# Mutations in an antibody Fv directed at ThiS

The target was ThiS from Planctomycetota, a small sulfur-carrier protein of thiamine biosynthesis. Its site was a largely hydrophobic surface of strands, bordered by charged side chains and running into a glycine-rich C-terminal tail.

Target sequence: MLSLTINGKKREFAAGLIKATLSSLLDELGINHATIVAEVDGEIIKRQDFDETKLSSGQRIELVRFVGGG

Starting Fv: VH: EVQLVQSGAEVKKPGESLKISCKGSGYSFTNYFIAWVRQMPGKGLEWMGMIFLADSYTRYSPSFQGQVTISADKSITTAYLQWSSLKASDTAMYYCARSDFGTEEPFAYWGQGTLVTVSS VL: DIVMTQTPLSSPVTLGQPASISCRSSQSVVFIDDENELSWLQQRPGQPPRLLIYKASNRASGVPDRFSGSGAGTDFTLKISRVEAEDVGVYYCMQHNGGPITFGGGTKVEIK

Predicted structure:
């Protein structure tokens, strides 16, 4: 069980035991990684680091659309 | 309070280059986006593109891709919009707008506008 | 691109009477947790745009309570309960959920 606050709202996810990463969160949410800027506990995470950024229960995550070209 | 101050009005000829600026004043503890918006005389608003100042990652509207360059100098909290070769059809008011990352209010801050006139 | 269609194009209103502006999007503007990435801007004559409403229904800081927004998904409304002289200007809806940011064509509110 992974419990996160995403854009100010608490959400719980079944433990995808070994892949609780920012990438797996975005995939679960159906979000194209290229379209957002992500912050975990106040720190901006670069897109190249999404796969390597491990998540823990209690973290605060902000996901903001970085919209643009088609 | 956050303020965006844009560079002054420009009168240019077709083919000339131009770089206009949008400088943030006041303090900010958060990362933010700067968007550029065109308003042609008597027309509505058009989004041109946007830059995230923390890493200078930039996205353009397809209509403006290859037409302009958006950049920033984080050390002086300034974003730029530039043309390598102006056209008469670039005559417009250009606004910058700031959207702070992680806040509820997108694009809460707007610059005063920069009027660009391109004529022979 | 998400096309934003505003109606009416012009809304002449008697001072003190209500105004209602419609905005429809060609695609859903809903992000995660049913959040609508739909804002309303006001542009008074000769001034830059000003944020009025964000996430379809929330008033921005400093915006009078006579302004209200409603709707979800693809169909949105901005209402001014009692139009005042200072409300003259052009109102734009704006989506920032998908593709390039796009605006409605604007609705001019004027006192008749």
């Amino acid at each position: 069980m992974l419990s996160l606050t995403i854009n100010g709202k608490k959400r719980e996810f079944a433990a995808g035991l070994i892949k609780a990463t920012l990438s797996s969160l975005l995939d679960e949410l159906g979000i194209n990684h290229a379209t957002i800027v992500a912050e975990v506990d106040g720190e901006i995470i670069k897109r190249q680091d999404f796969d390597e950024t491990k998540l823990s229960s209690g973290q605060r995550i902000e996901l903001v659309r970085f919209v643009g070209g088609g | 309070e956050v303020q965006l101050v844009q560079s002054g009005a420009e009168v240019k000829k077709p083919g000339e280059s131009l770089k206009i600026s949008c400088k943030g004043s006041g303090y900010s503890f958060t990362n933010y986006f700067i968007a550029w918006v065109r308003q042609m005389p008597g027309k509505g608003l058009e989004w041109m593109g946007m830059i995230f100042l923390a890493d200078s990652y930039t996205r353009y509207s397809p209509s403006f891709q290859g037409q302009v360059t958006i950049s920033a100098d984080k050390s002086i909290t300034t974003a730029y919009l530039q043309w390598s070769s102006l056209k008469a059809s670039d005559t417009a008011m250009y606004y910058c707008a700031r959207s702070d990352f992680g806040t509820e209010e997108p694009f809460a801050y707007w610059g005063q506008g920069t009027l660009v006139t391109v004529s022979s | 691109d998400i096309v934003m269609t505003q109606t009416p194009l012009s809304s002449p209103v008697t001072l003190g009477q209500p105004a209602s502006i419609s905005c429809r999007s060609s695609q859903s503007v809903v992000f995660i947790d049913d959040e609508n990435e739909l804002s309303w801007l006001q542009q008074r004559p000769g001034q830059p745009p000003r944020l009025l409403i964000y996430k379809a229904s929330n008033r921005a800081s400093g915006v009078p309570d006579r302004f209200s927004g409603s709707g979800a998904g693809t169909d949105f409304t901005l209402k001014i309960s009692r139009v005042e002289a200072e409300d003259v200007g052009v109102y734009y809806c704006m989506q920032h959920n998908g593709g390039p940011i796009t605006f409605g064509g604007g609705t001019k509110v004027e006192i008749k």

All structures and binding outcomes here were computed rather than measured. Numbering ran sequentially along each chain, without an antibody numbering scheme.

In the starting model, heavy-chain F33, F52 and F101 together covered target V37, I44, V64 and F66. Light-chain F31 lay against target I31, L63 and R65, while CDR-L3 and the heavy-chain framework held the tail.

## Heavy-chain R59L + light-chain P100Q

The heavy-chain R59L + light-chain P100Q variant was predicted to associate less readily than the starting design, which remained the running best. The arginine had hydrogen-bonded to the backbone of target A34 and G69, and the proline had rested on G68. Either loss might have loosened the tail, but no reliable pose emerged to show it.

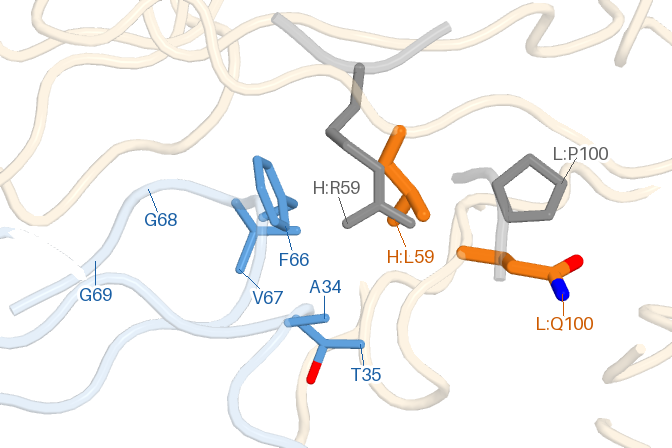
Heavy-chain R59L + light-chain P100Q near target A34 and F66 to G69, with old side chains gray, new ones orange and target residues blue. Here and below, any dashes link polar atoms that lie close in one sampled model; the discussion ignores those that don't recur across predictions.

## Heavy-chain F33Y + light-chain F31L + P100N

Following heavy-chain F33Y + light-chain F31L + P100N, predicted binding was sharply reduced. The variant could not be placed confidently. Both phenylalanines had covered hydrophobic target residues, where an added hydroxyl or a lost ring could be costly, although neither effect was separable from the proline mutation.

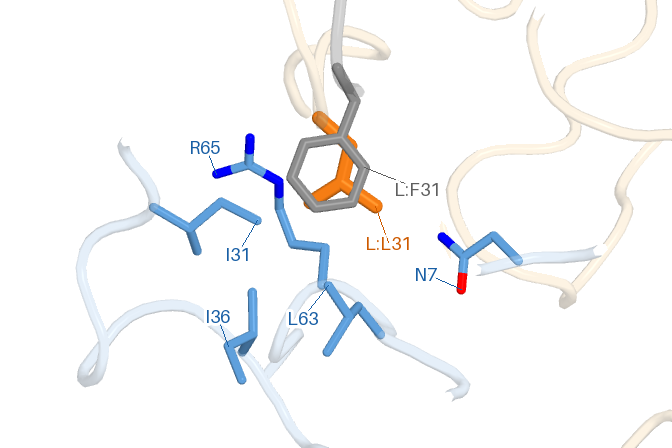
Light-chain F31L beside target I31, L63 and R65.

## Light-chain G99E

With light-chain G99E, computed affinity fell far below the running best. The glycine had made a backbone-to-backbone hydrogen bond with target G68, and the variant had no dependable pose. So close an approach probably left little room for a side chain, especially a charged one.

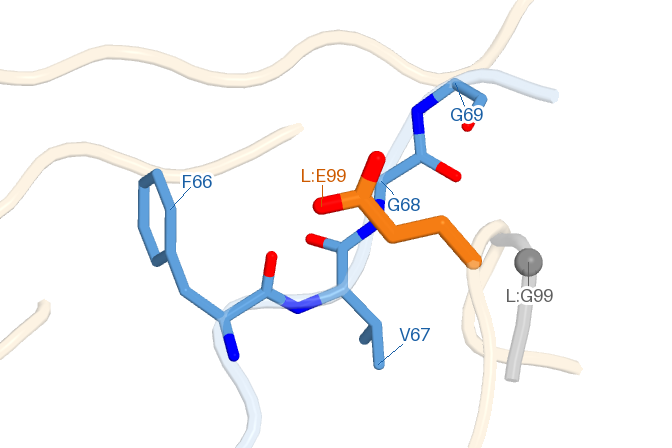
Light-chain G99E laid onto the earlier design's pose, beside target F66 to G69.

## Heavy-chain M50Y + G102N + light-chain N97R

The heavy-chain M50Y + G102N + light-chain N97R variant was expected to associate less readily than the running best. The methionine had contacted target F66 and V67, the glycine had grazed E62 and V64, and the asparagine's backbone had bonded to R65. All three replacements were larger, suggesting crowding, but the pose was too uncertain to tell.

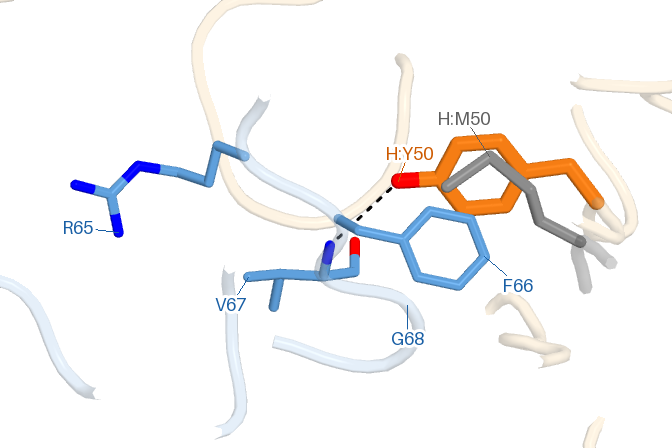
Heavy-chain M50Y near target F66 and V67.

## Light-chain F31Y

After light-chain F31Y, modelled binding was greatly reduced. The phenylalanine had nestled against target I31, L63 and R65, whereas the tyrosine variant gave no convincing complex. The only addition was a hydroxyl, which presumably lacked either space or a hydrogen-bond partner.

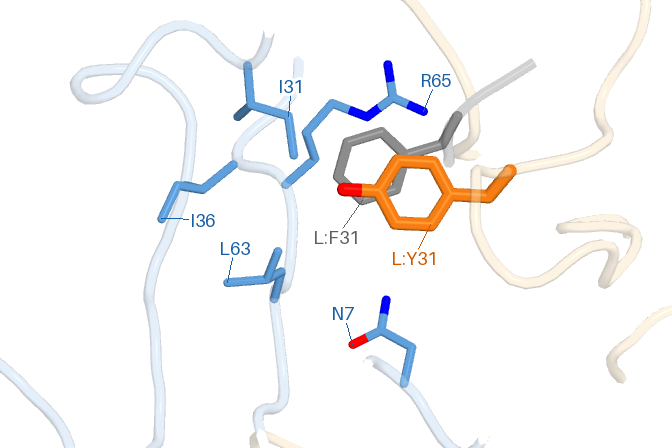
Light-chain F31Y among target I31, I36, L63 and R65.

## Heavy-chain F101K

For heavy-chain F101K, predicted affinity was much diminished. The ring had spanned target V37, A38, I44 and V64, between E39 and E62. Despite those glutamates, lysine yielded no reliable pose, probably because burying a charge over the hydrophobic centre cost too much.

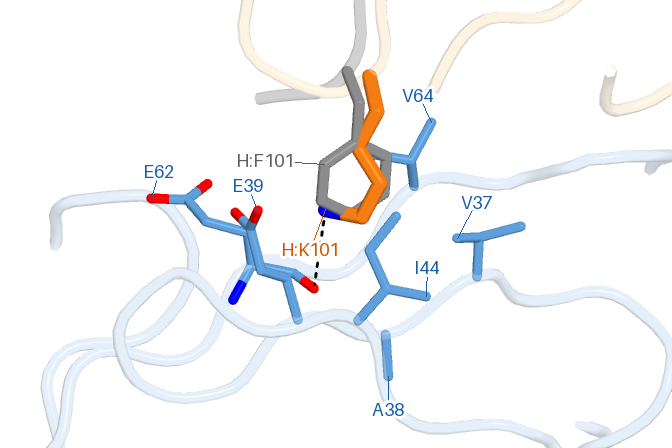
Heavy-chain F101K near target V37, E39, I44, E62 and V64.

## Heavy-chain Y57D + light-chain I32L

The heavy-chain Y57D + light-chain I32L variant was predicted to associate far more readily and became the running best. Where tyrosine had simply leaned on target R47, aspartate formed a salt bridge, still touching F66. The leucine exchanged target I31 for N7, and its backbone hydrogen-bonded to R11. Light-chain F31 also gained target I36. Either mutation could have supplied the benefit.

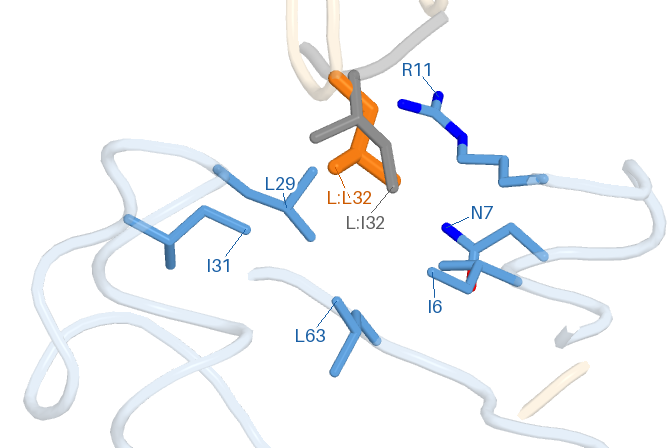
Light-chain I32L near target N7, R11, L29 and I31.

## Light-chain E37L

Following light-chain E37L, computed binding was enhanced, and the mutation was carried forward. The glutamate had made no persistent target contact, whereas leucine packed against target R65. Arginine has an aliphatic stem, and covering it may have been worth more than an unpaired carboxylate nearby.

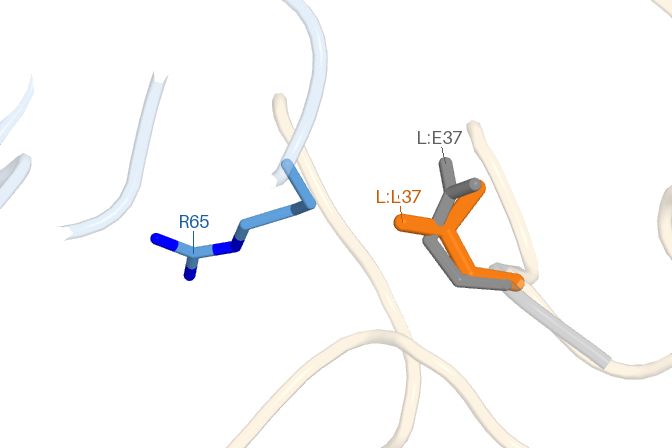
Light-chain E37L beside target R65.

## Light-chain V29L + L32I

With light-chain V29L + L32I, expected affinity diminished versus the running best. Restoring isoleucine traded target L29 for I31 and removed the backbone bond to R11, and light-chain D34 lost its salt bridge to target K9. This suggested that leucine at 32 seated CDR-L1 better, although light-chain position 29, without steady target contact in either form, could have acted indirectly.

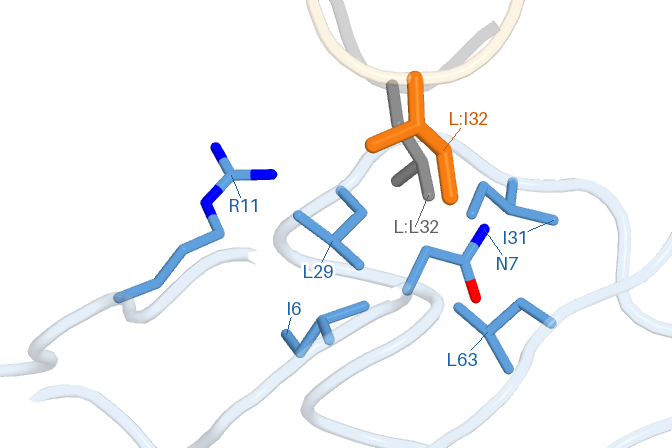
Light-chain L32I near target N7, R11, L29 and I31.

## Heavy-chain F52L + F101L

The heavy-chain F52L + F101L variant was predicted to associate about as readily as the running best and was not adopted. Both leucines kept target V37, but position 52 lost F66 and position 101 lost I44, E62 and V64. New contacts from heavy-chain N31 to target E39 and I44 may have compensated.

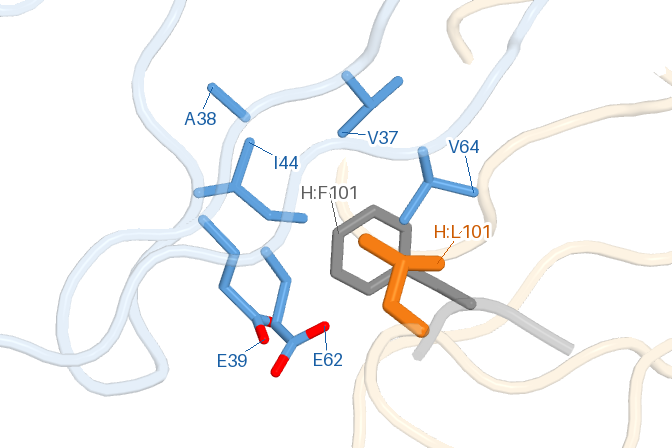
Heavy-chain F101L near target V37, E39, I44 and V64.

## Light-chain N97Y + G99N + P100T

After light-chain N97Y + G99N + P100T, modelled binding was reduced. Tyrosine kept the backbone bond to target R65 but replaced the side-chain hydrogen bond with packing. Positions 99 and 100 still only brushed the tail, which apparently shifted: heavy-chain W47 lost target G68 and heavy-chain Y60 its bond to G69. New contacts with target V67 seemed insufficient compensation.

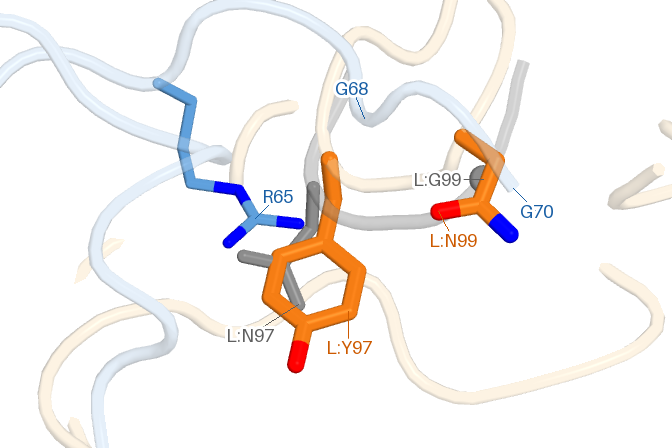
Light-chain N97Y + G99N near target R65, G68 and G70.

## Heavy-chain F101L

With heavy-chain F101L alone, predicted affinity was roughly retained, and the running best kept its phenylalanine. Leucine held target V37, E39 and V64 while giving up I44 and E62. Set beside the lysine variant, this implied that hydrophobicity mattered more here than aromaticity.

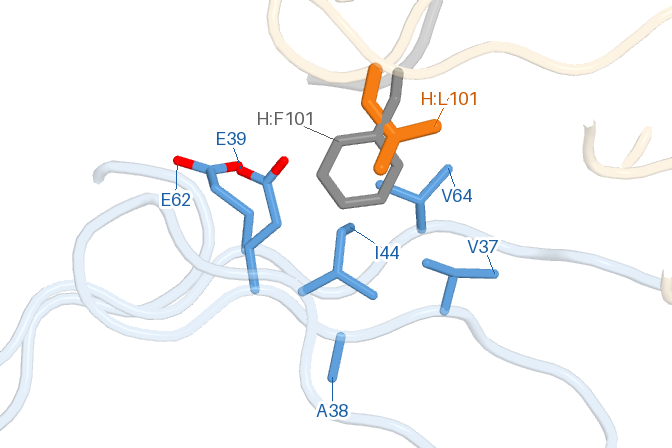
Heavy-chain F101L beside target V37, E39, I44, E62 and V64.

## Heavy-chain F52L + light-chain G99N

The heavy-chain F52L + light-chain G99N variant was expected to associate less readily than the running best. Leucine kept only target I44, and although asparagine bonded to the backbone of target G68, heavy-chain D57 lost its salt bridge. F52L had been tolerated alongside F101L, casting suspicion on G99N without isolating it.

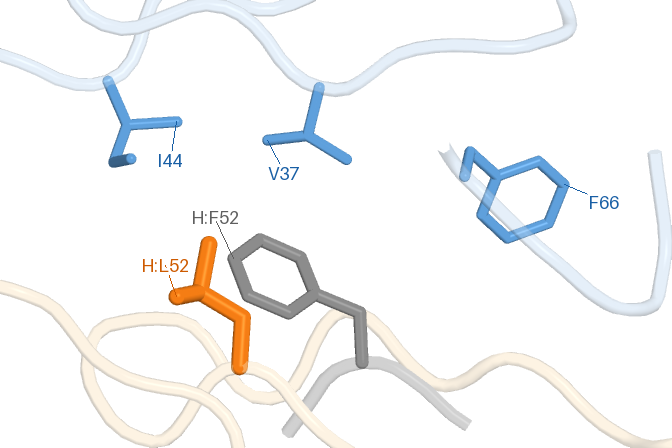
Heavy-chain F52L near target V37, I44 and F66.

## Heavy-chain M50D + F52K + D57I

Following heavy-chain M50D + F52K + D57I, computed binding dropped steeply. All three original residues had touched target F66, and no trustworthy pose remained. The two charges introduced beside this hydrophobic patch were plausible culprits, though the aspartate that paired with target R47 was removed too.

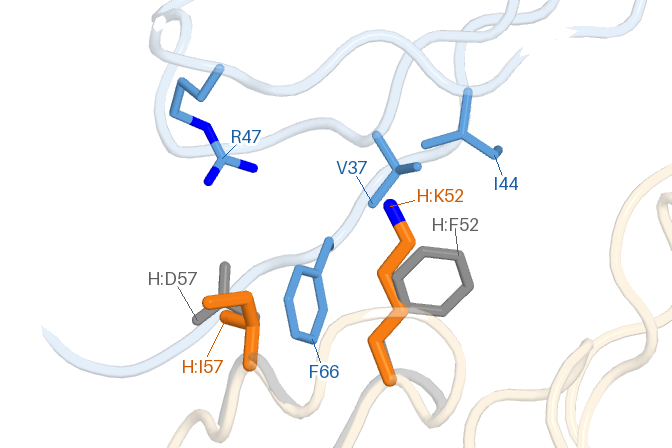
Heavy-chain F52K + D57I laid onto the earlier design's pose, near target V37, I44, R47 and F66.

## Heavy-chain N31E + F52I + light-chain P100A

For heavy-chain N31E + F52I + light-chain P100A, predicted affinity was greatly diminished. Isoleucine kept target V37 but lost I44 and F66, alanine lost proline's light touch on the tail, and position 31 still only grazed I44. Heavy-chain F33, D57 and F101 also shed contacts, suggesting a wider loosening of the core.

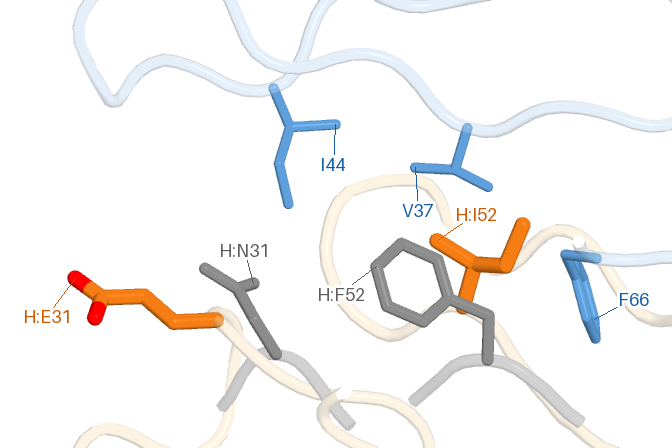
Heavy-chain N31E + F52I near target V37, I44 and F66.

## Heavy-chain A54Y + D57I + light-chain I101L

The heavy-chain A54Y + D57I + light-chain I101L variant was predicted to associate more readily and became the running best. Tyrosine reached target I44, where alanine had made no steady contact. Isoleucine at 57 kept target F66 without the R47 salt bridge, and light-chain position 101 still only skimmed V67. Added nonpolar coverage was a plausible cause, though no mutation was tested alone.

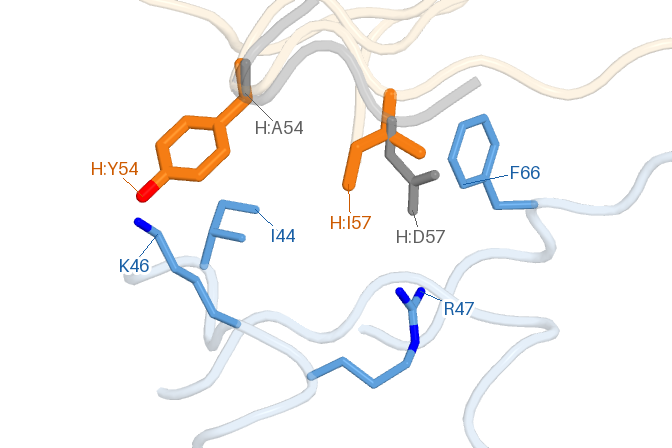
Heavy-chain A54Y + D57I near target I44, K46, R47 and F66.

## The overall best design

The best design carried heavy-chain A54Y + Y57I and light-chain I32L + E37L + I101L. Its interface was confidently modelled, and its predicted binding was far better than that of the start.

Final Fv: VH: EVQLVQSGAEVKKPGESLKISCKGSGYSFTNYFIAWVRQMPGKGLEWMGMIFLYDSITRYSPSFQGQVTISADKSITTAYLQWSSLKASDTAMYYCARSDFGTEEPFAYWGQGTLVTVSS VL: DIVMTQTPLSSPVTLGQPASISCRSSQSVVFLDDENLLSWLQQRPGQPPRLLIYKASNRASGVPDRFSGSGAGTDFTLKISRVEAEDVGVYYCMQHNGGPLTFGGGTKVEIK

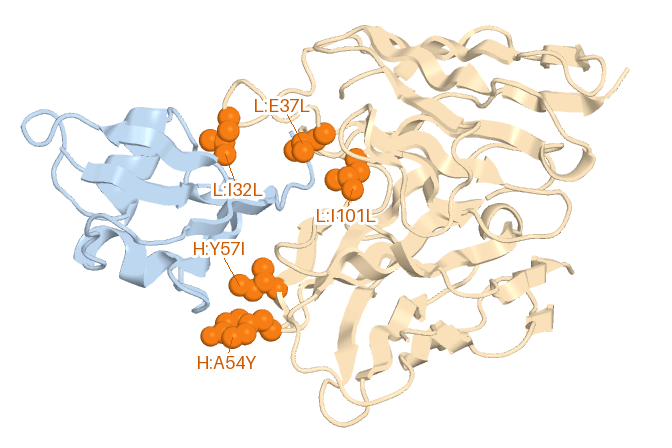
The final complex, with the target pale blue, the binder pale orange and side chains that differ from the start as orange spheres.

## What ThiS wanted from a binder

The predictions favored hydrophobic cover over target V37, I44, V64 and F66, supplied by heavy-chain F33, M50, F52 and F101 and extended by Y54. Leucine sufficed at heavy-chain 101. Heavy-chain 57 accommodated aspartate or isoleucine, so its salt bridge appeared dispensable.

On the light chain, they favored phenylalanine at 31, leucine at 32 beside target N7 and R11, and N97 hydrogen-bonding to R65. Leucine outperformed glutamate at 37, although its R65 contact was not among the final model's main ones. The target's tail appeared best held by heavy-chain W47, R59 and Y60, with light-chain G99 and P100 left intact.

The clearest things to avoid were lysine at heavy-chain 101, tyrosine at light-chain 31 and glutamate at light-chain 99, each very costly to predicted binding on its own. Combinations that charged heavy-chain 50 and 52, put isoleucine at heavy-chain 52 or replaced light-chain P100 were also disfavored.